# Mutating a minibinder against a DUF427 protein

The binder covered two neighbouring surfaces of its target, a DUF427 domain-containing protein from Chloroflexota. One was a patch of strands and loops rich in aromatic and charged side chains. The other was the C-terminal tail, with a short, largely hydrophobic helix. All structures and binding effects described here were predicted by computation, not measured in experiments.

Target sequence: MTLTIKEKQSETIIAEGEPNETVRVFEGNWYFAPDAVNMDKLHITERTYTCPYKGTCYWIDLETSDGKIHKNVGWVYRQPKKGYEFIKDQIAFYARNTGGTVAVNSDPTPSPLEPISGFIKRLLHI

Starting binder sequence: SFLRDLIAEMKASPNRRARRMGRKLEEHADEYSDWAVQNAVAQFVRDNEGASDREALRRLLHFIKEQFKPVLADLPDD

A model of the two together, with the target as the first chain:
């Protein structure tokens, strides 16, 4: 199984790896080892997001081939809180399409949409 | 759609944070594909089947915030 982040317009590979080798799936997002990421079009910014559990990350923007800037396509934690050291300096992306990126899993995607799990419904109504 | 069904359940929740997040997501619902949301939620279900309901709800709301944090980043955690 290979996880790939592509620039949406050009289909250029931004990041690629295999789970538990160069990429970790954590909280539904894909955390890549830095050497698995092509940083040429990525810009680590000074804009931040603070998670009460993981600490503060810096947003990453993408400059696409047409010169457009797609904000917040990824992020990086430089000083994660205790217990989250494994995400330090990893380049994270959403495991979904954004305005500038496409997330691709080499395994087949389920075709039909399924109803919301009874588990999710139950949790939301306790 | 799956995302809109999820949003409807969040908006109907007795949990104030869930309702607030659901309303915010609704403003952006057309920006996301149902396949990606369904995959993310399916992963959550597999990872949390054994947790207590209280802990699983806390993890669910945190998980949703992390999946949509460009649009949910400024919402209170409480």
């Amino acid at each position: 199984m290979t996880l790939t982040i592509k620039e949406k317009q050009s289909e250029t590979i931004i990041a690629e790896g295999e789970p538990n080798e160069t990429v970790r799936v954590f909280e539904g997002n894909w955390y890549f080892a830095p050497d698995a990421v092509n940083m040429d079009k990525l810009h680590i910014t000074e804009r931040t997001y603070t998670c009460p559990y993981k600490g503060t990350c810096y947003w990453i923007d993408l400059e696409t081939s047409d010169g457009k800037i797609h904000k917040n396509v990824g992020w990086v934690y430089r000083q994660p809180k205790k217990g989250y050291e494994f995400i330090k300096d990893q380049i994270a992306f959403y495991a979904r399409n954004t305005g500038g990126t496409v997330a691709v899993n080499s395994d087949p995607t389920p075709s039909p949409l399924e109803p919301i799990s009874g588990f999710i419904k139950r949790l939301l109504h306790i | 759609s799956f995302l809109r069904d999820l949003i409807a359940e969040m908006k109907a929740s007795p949990n104030r944070r869930a309702r607030r997040m659901g309303r915010k997501l609704e403003e952006h619902a057309d920006e996301y594909s149902d396949w990606a949301v369904q995959n993310a939620v399916a992963q959550f279900v597999r990872d949390n089947e054994g947790a207590s309901d209280r802990e699983a709800l806390r993890r669910l709301l945190h998980f949703i915030k992390e999946q949509f944090k460009p649009v949910l980043a400024d919402l209170p955690d409480d």

The binder was a helical protein of 78 residues. Its first, third and fourth helices surrounded the target's Ile116, Ile120, Leu123 and Leu124 in the tail, while the end of helix 4 and helix 5 lay across the target's Glu27, Tyr49, Tyr94 and Arg96. Each design was made from and compared with the best so far, called the reference, which was initially the starting binder.

## 1. Gln67 to Ile

Put simply, mutating Gln67 to Ile left the binder predicted to stick about as tightly as before. At the end of helix 4, the glutamine had hydrogen-bonded to the target's Gly28 backbone and Asn29, and through its own backbone to target Arg96. Isoleucine lost these bonds and only grazed target Glu27 and Tyr94, suggesting that they had brought little net benefit. The mutation was not kept.

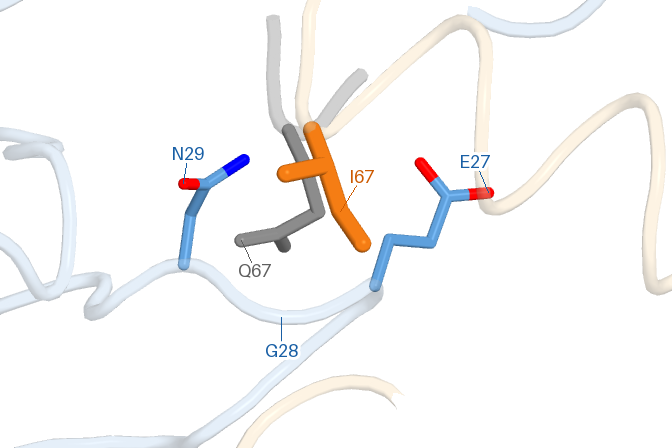
Gln67 (gray) to Ile (orange), with target Glu27, Gly28 and Asn29 in blue. Each close-up shows one of several predicted models, with close polar atoms joined by dashes; the discussion ignores those that don't recur across predictions.

## 2. Gln67 to Gly

Relative to the reference, Gln67 to Gly was predicted to bind about the same. Glycine retained the backbone hydrogen bond to target Arg96, which needs no side chain, while binder Asp77 left target Pro52. The glutamine side chain again seemed dispensable, and the reference stood.

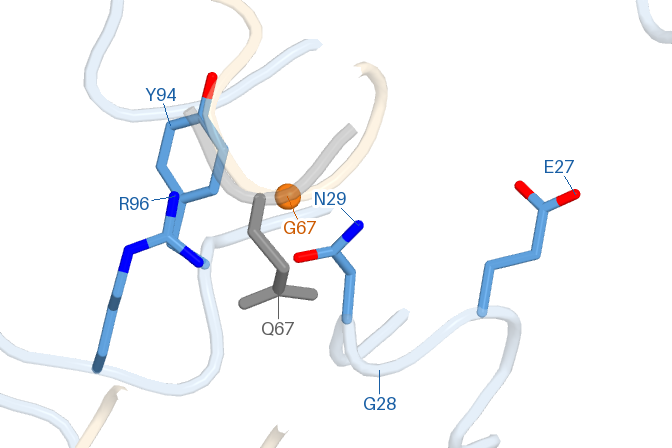
Gln67 to Gly, near target Gly28, Asn29, Tyr94 and Arg96.

## 3. Asp53 to Lys

The computed verdict on Asp53 to Lys was essentially unchanged binding. Reversing this charge in helix 4 removed a salt bridge to target Arg122, but lysine still rested on target Leu123 and also reached Ile126. Its long hydrocarbon stem may have made up the loss. Aspartate stayed.

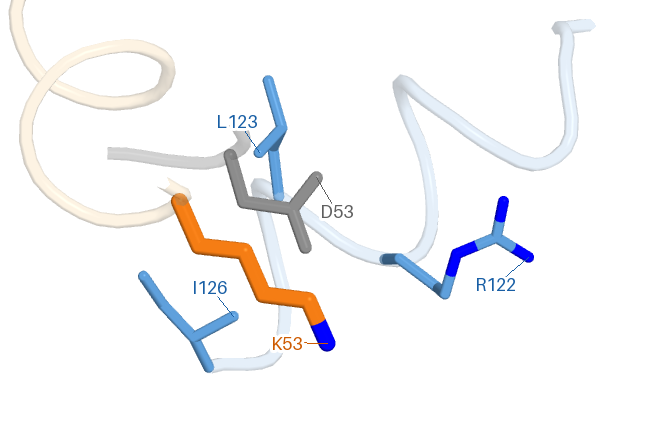
Asp53 to Lys, beside target Arg122, Leu123 and Ile126.

## 4. Arg54 to Leu, His62 to Phe and Phe63 to Leu

With Arg54 mutated to Leu, His62 to Phe and Phe63 to Leu, the complex was expected to form about as readily. All three lay in helix 4. Position 62 traded a hydrogen bond to target Glu27 for broader packing on target Cys51, Pro52 and Tyr53. Leu63 still met target Glu27, and position 54 still only brushed target Ile126. The set was dropped.

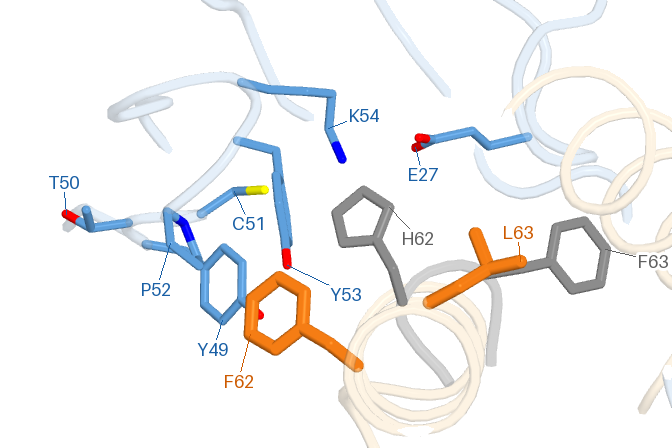
His62 to Phe and Phe63 to Leu, with target Glu27 and the stretch from Tyr49 to Lys54.

## 5. Glu66 to Asn

When Glu66 was mutated to Asn, modelled binding held about level. This helix 4 glutamate had a hydrogen bond to target Tyr49 and a salt bridge to target Lys54, but also sat near the target's negative Glu27. Asparagine hardly reached any of them, so lost attraction and relieved repulsion may have cancelled. Glutamate was retained.

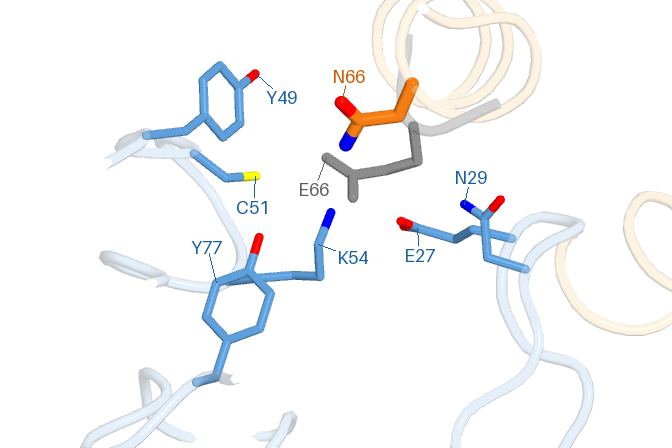
Glu66 to Asn, among target Glu27, Asn29, Tyr49 and Lys54.

## 6. Ser13 to Asp, Ala36 to Ser and Phe68 to Asp

Against the target, the design combining Ser13 to Asp, Ala36 to Ser and Phe68 to Asp was predicted to perform worse than the reference, and was discarded. Ser13, in a binder loop, had hydrogen-bonded to the backbone of target Leu124. Ala36 in helix 3 had leaned on target Arg96, which the binder's loop residue Phe68 touched lightly. The variant could not be placed reliably on the target, so contacts could not explain the loss or assign it to one mutation.

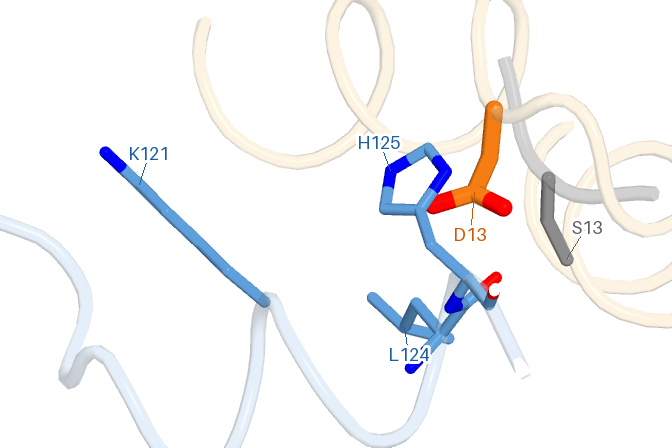
Ser13 to Asp, overlaid on the earlier design's pose, near target Lys121, Leu124 and His125.

## 7. Trp35 to Phe

In short, Trp35 to Phe left the predicted grip much as it was. In helix 3, tryptophan had skimmed target Thr109 and Leu113, whereas the smaller ring settled against Thr109. That closer fit brought no clear gain and was not carried forward.

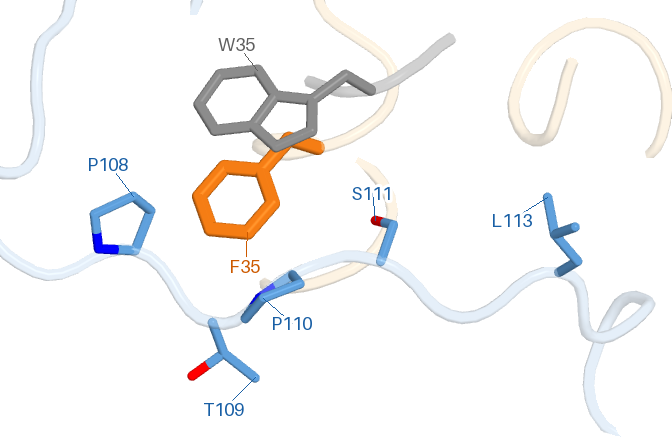
Trp35 to Phe, alongside target Pro108, Thr109 and Leu113.

## 8. Arg58 to Gln

Compared with the reference, Arg58 to Gln was expected to bind about equally well. Neither side chain at this helix 4 position held a stable contact with the target in this comparison, which fitted the neutral result. Arginine remained.

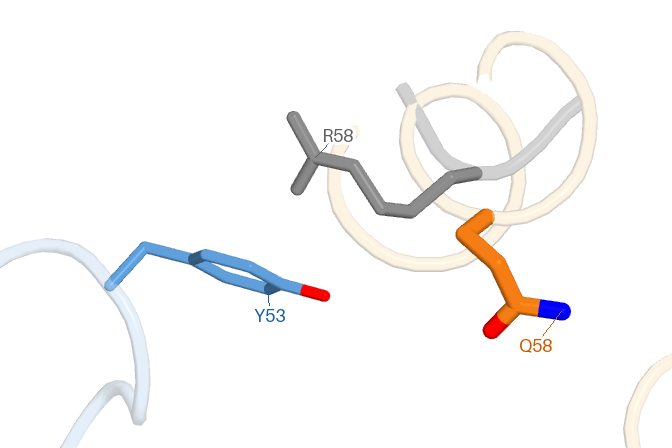
Arg58 to Gln, with target Tyr53.

## 9. Lys69 to Leu

The verdict on Lys69 to Leu was no real change in predicted binding. From helix 5, lysine had lain against the target's aromatic Tyr49, Trp59, Trp75 and Tyr94. Leucine reached only Tyr49 and Trp59, and binder Lys65 lost its contact with the same Tyr49. Greater hydrophobicity perhaps offset the shorter reach. The reference kept lysine.

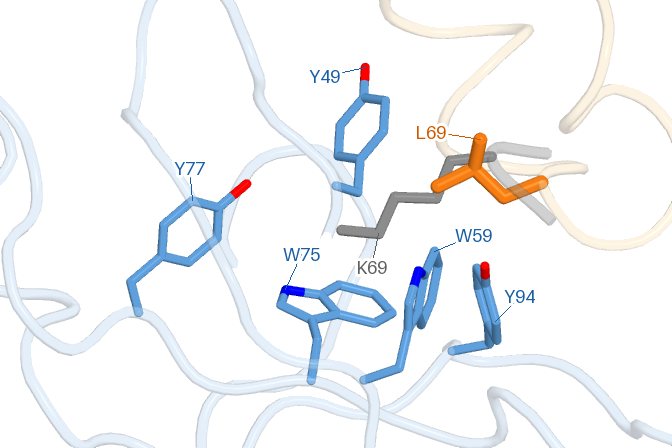
Lys69 to Leu, among target Tyr49, Trp59, Trp75 and Tyr94.

## 10. Asp5 to Leu, Ala18 to Met and Asp77 to Gln

After the binder underwent Asp5 to Leu, Ala18 to Met and Asp77 to Gln, its complex was predicted to form about as readily. Leu5 in helix 1 stayed on target Ile116, Met18 in helix 2 reached target Leu124 more fully than alanine had, and Gln77 near the binder's end let go of target Pro52. Other packing appeared at target Phe119 and receded at Leu123 and Tyr49. Gains and losses may have balanced, and none of the mutations was kept.

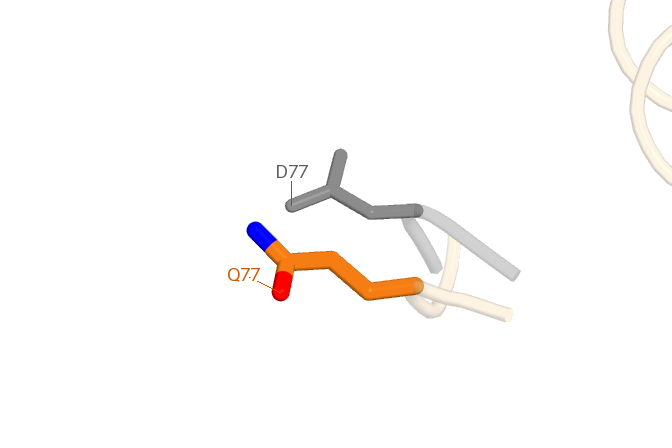
Asp77 to Gln, with the old binder overlaid on the new pose and no target residue near enough to draw.

## 11. Asp53 to Glu, Arg58 to Lys and Glu66 to Ile

When Asp53 to Glu, Arg58 to Lys and Glu66 to Ile were applied to helix 4, computed binding stayed about the same. Glu53 preserved the salt bridge to target Arg122, and Lys58 made no lasting contact. Ile66, like asparagine earlier, gave up both the bonds to target Tyr49 and Lys54 and the repulsion from target Glu27. The reference was unchanged.

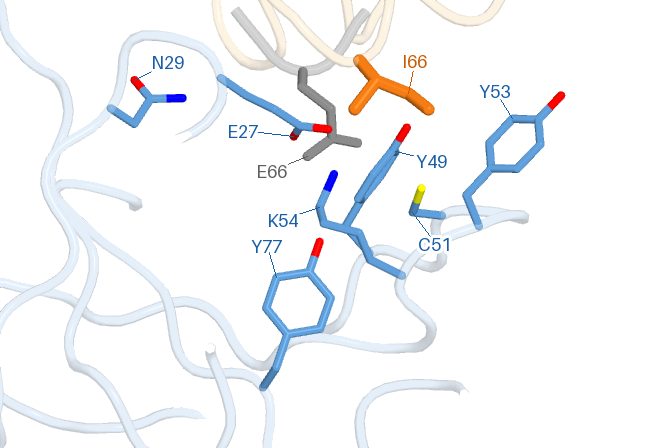
Glu66 to Ile, near target Glu27, Tyr49 and Lys54.

## 12. Pro70 to Asp

Against the target, the Pro70 to Asp design was predicted to perform far better, and it became the reference. Proline in helix 5 had rested on target Trp59 and Tyr94. Aspartate stayed against Tyr94, hydrogen-bonded to it through the binder backbone, and formed a salt bridge with target Arg96.

Two effects plausibly combined: a negative charge arrived beside the arginine, and the backbone gained the amide hydrogen that proline lacks. Nearby, binder Phe68 settled onto target Arg96, and binder Glu66 exchanged its hydrogen bond to target Tyr49 for a backbone bond to target Asn29.

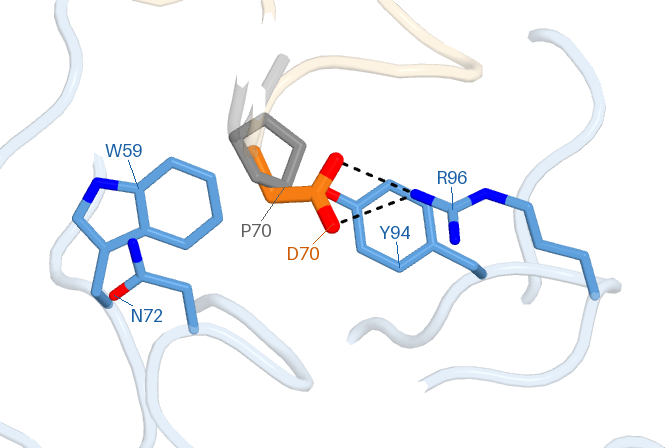
Pro70 to Asp, with target Trp59, Asn72, Tyr94 and Arg96.

## 13. Gln67 to Ile

Put simply, Gln67 to Ile now made the binder stick more tightly in the prediction, and it joined Asp70 in the reference. With Asp70 present, glutamine had hydrogen-bonded to the backbone of target Glu27. Isoleucine gave that up but kept the packing on target Gly28 and the backbone bond to target Arg96, which it had lost in design 1. The gain came despite binder Lys69 approaching the like charge of target Lys54.

Asp70 may have seated this region so that a nonpolar side chain fitted better, though the contacts alone did not establish why. A mutation that was neutral in one background had helped in another.

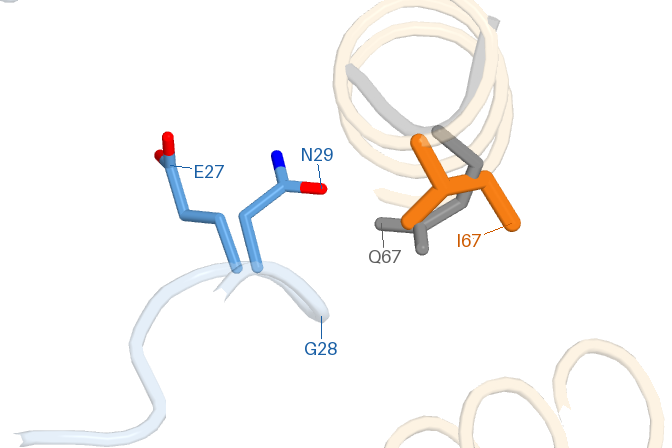
Gln67 to Ile, beside target Glu27, Gly28 and Asn29.

## 14. Glu9 to Lys

Relative to the reference, Glu9 to Lys was predicted to bind worse, and was rejected. The helix 1 glutamate had lain against target Lys121 and hydrogen-bonded to target His125. Lysine kept the packing but lost the bond, and contacts shifted around target Ile116 and Ile120. The missing bond and a positive charge beside the target's lysine were likely causes.

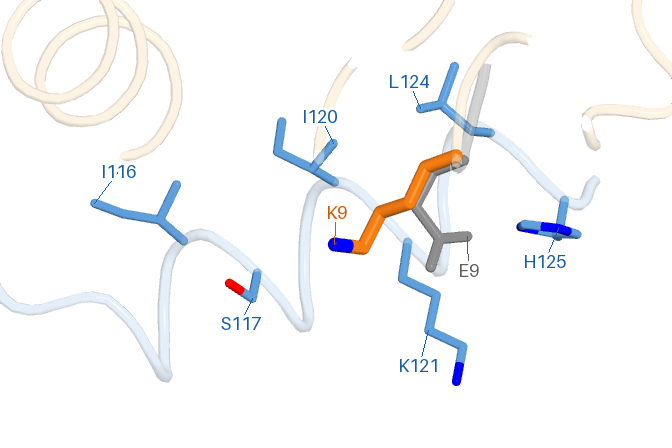
Glu9 to Lys, facing target Ile116, Ile120, Lys121 and His125.

## 15. Asp5 to Ala

For Asp5 to Ala, the computed verdict was roughly unchanged binding. Alanine in helix 1 touched target Ile116 as aspartate had, suggesting that this contact did not need the carboxylate. The mutation was not adopted.

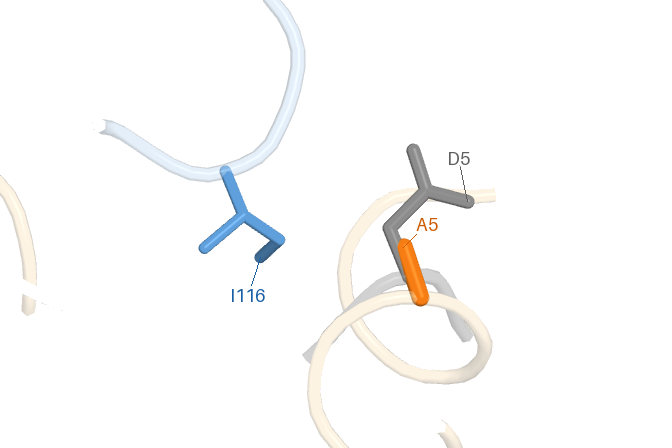
Asp5 to Ala, next to target Ile116.

## 16. Lys24 to Ala, Ala29 to Val and Val41 to Phe

With Lys24 mutated to Ala, Ala29 to Val and Val41 to Phe, the complex was expected to form more readily, and all three entered the reference. Only position 41, in helix 3, was in steady contact with the target. Phenylalanine met target Ile120 as valine had, while binder Phe44 withdrew from it.

The larger ring may have filled the space around that isoleucine better. However, Ala24 in helix 2 and Val29 in the following loop could have acted through the binder's own fold, and no design separated the three.

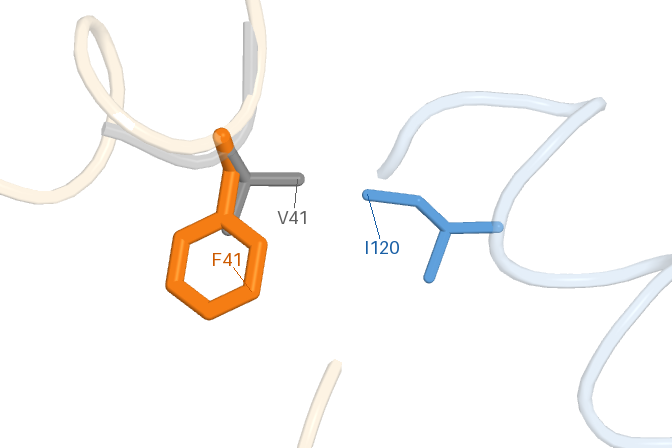
Val41 to Phe, with target Ile120.

## 17. Phe63 to Tyr

When Phe63 was mutated to Tyr, predicted binding persisted at about the same strength. Both rings lay against target Glu27 and Gly28 from helix 4, and the added hydroxyl found no new partner on the target. Phenylalanine stayed.

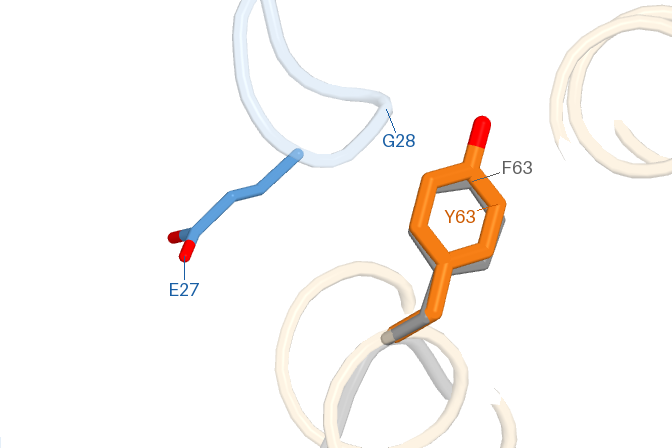
Phe63 to Tyr, beside target Glu27 and Gly28.

## 18. Ile67 to Val

Against the target, the Ile67 to Val design was computed to perform on par with the reference. Valine preserved the backbone hydrogen bond to target Arg96, although binder Leu57 slipped off target Leu124. A smaller branched side chain seemed sufficient, but the reference kept isoleucine.

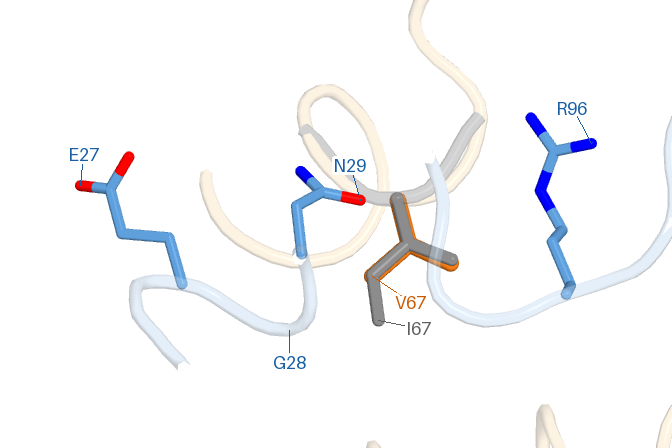
Ile67 to Val, with target Glu27, Gly28, Asn29 and Arg96.

## 19. Asp34 to Ile

In plain terms, Asp34 to Ile left the binder predicted to hold on much as before. Aspartate, in the loop before helix 3, had no persistent target contact, whereas isoleucine reached target Leu113. The extra hydrophobic contact gave no clear advantage and was not retained.

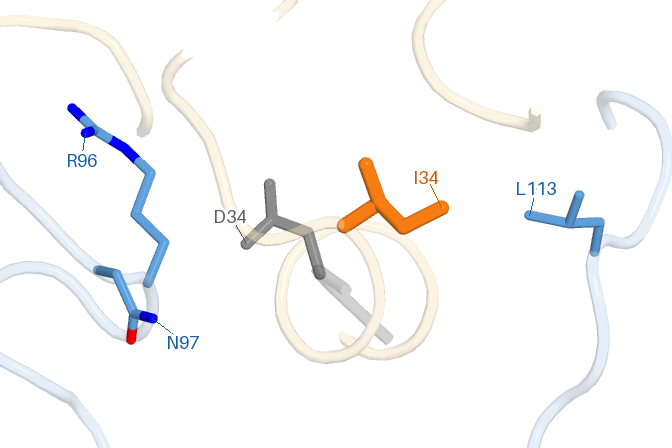
Asp34 to Ile, near target Arg96, Asn97 and Leu113.

## What this target wants from a binder

The best was design 16, carrying Lys24 to Ala, Ala29 to Val, Val41 to Phe, Gln67 to Ile and Pro70 to Asp. It was predicted to bind far better than the start, with a confidently modelled interface.

Final binder sequence: SFLRDLIAEMKASPNRRARRMGRALEEHVDEYSDWAVQNAFAQFVRDNEGASDREALRRLLHFIKEIFKDVLADLPDD

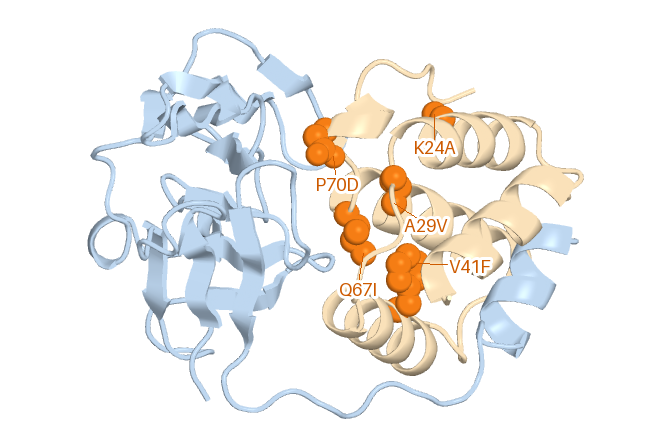
The final complex, with the target pale blue, the binder pale orange and side chains that differ from the start as orange spheres.

On the strand and loop patch, the predictions most clearly favored aspartate at binder position 70, pairing with target Arg96 while its backbone bonded to target Tyr94. Once that was present, they favored a branched nonpolar residue, isoleucine or valine, at 67. Binder position 69 accepted either lysine or leucine against the target's aromatic rings.

Around the target's tail, the favored design kept a hydrophobic lining of binder Phe2, Leu6, Met10, Val45, Leu57 and Leu60, although these were never varied. Phenylalanine at 41 was favored as part of a set with Ala24 and Val29. At the lining's edge, binder Glu9 suited target Lys121 and His125.

The predictions argued against lysine at binder position 9, proline at 70, and the combination of Asp13, Ser36 and Asp68. Binder positions 5, 34, 35, 53, 58, 63 and 66 tolerated the substitutions tried, so a contact gained or lost there was a poor guide to predicted affinity.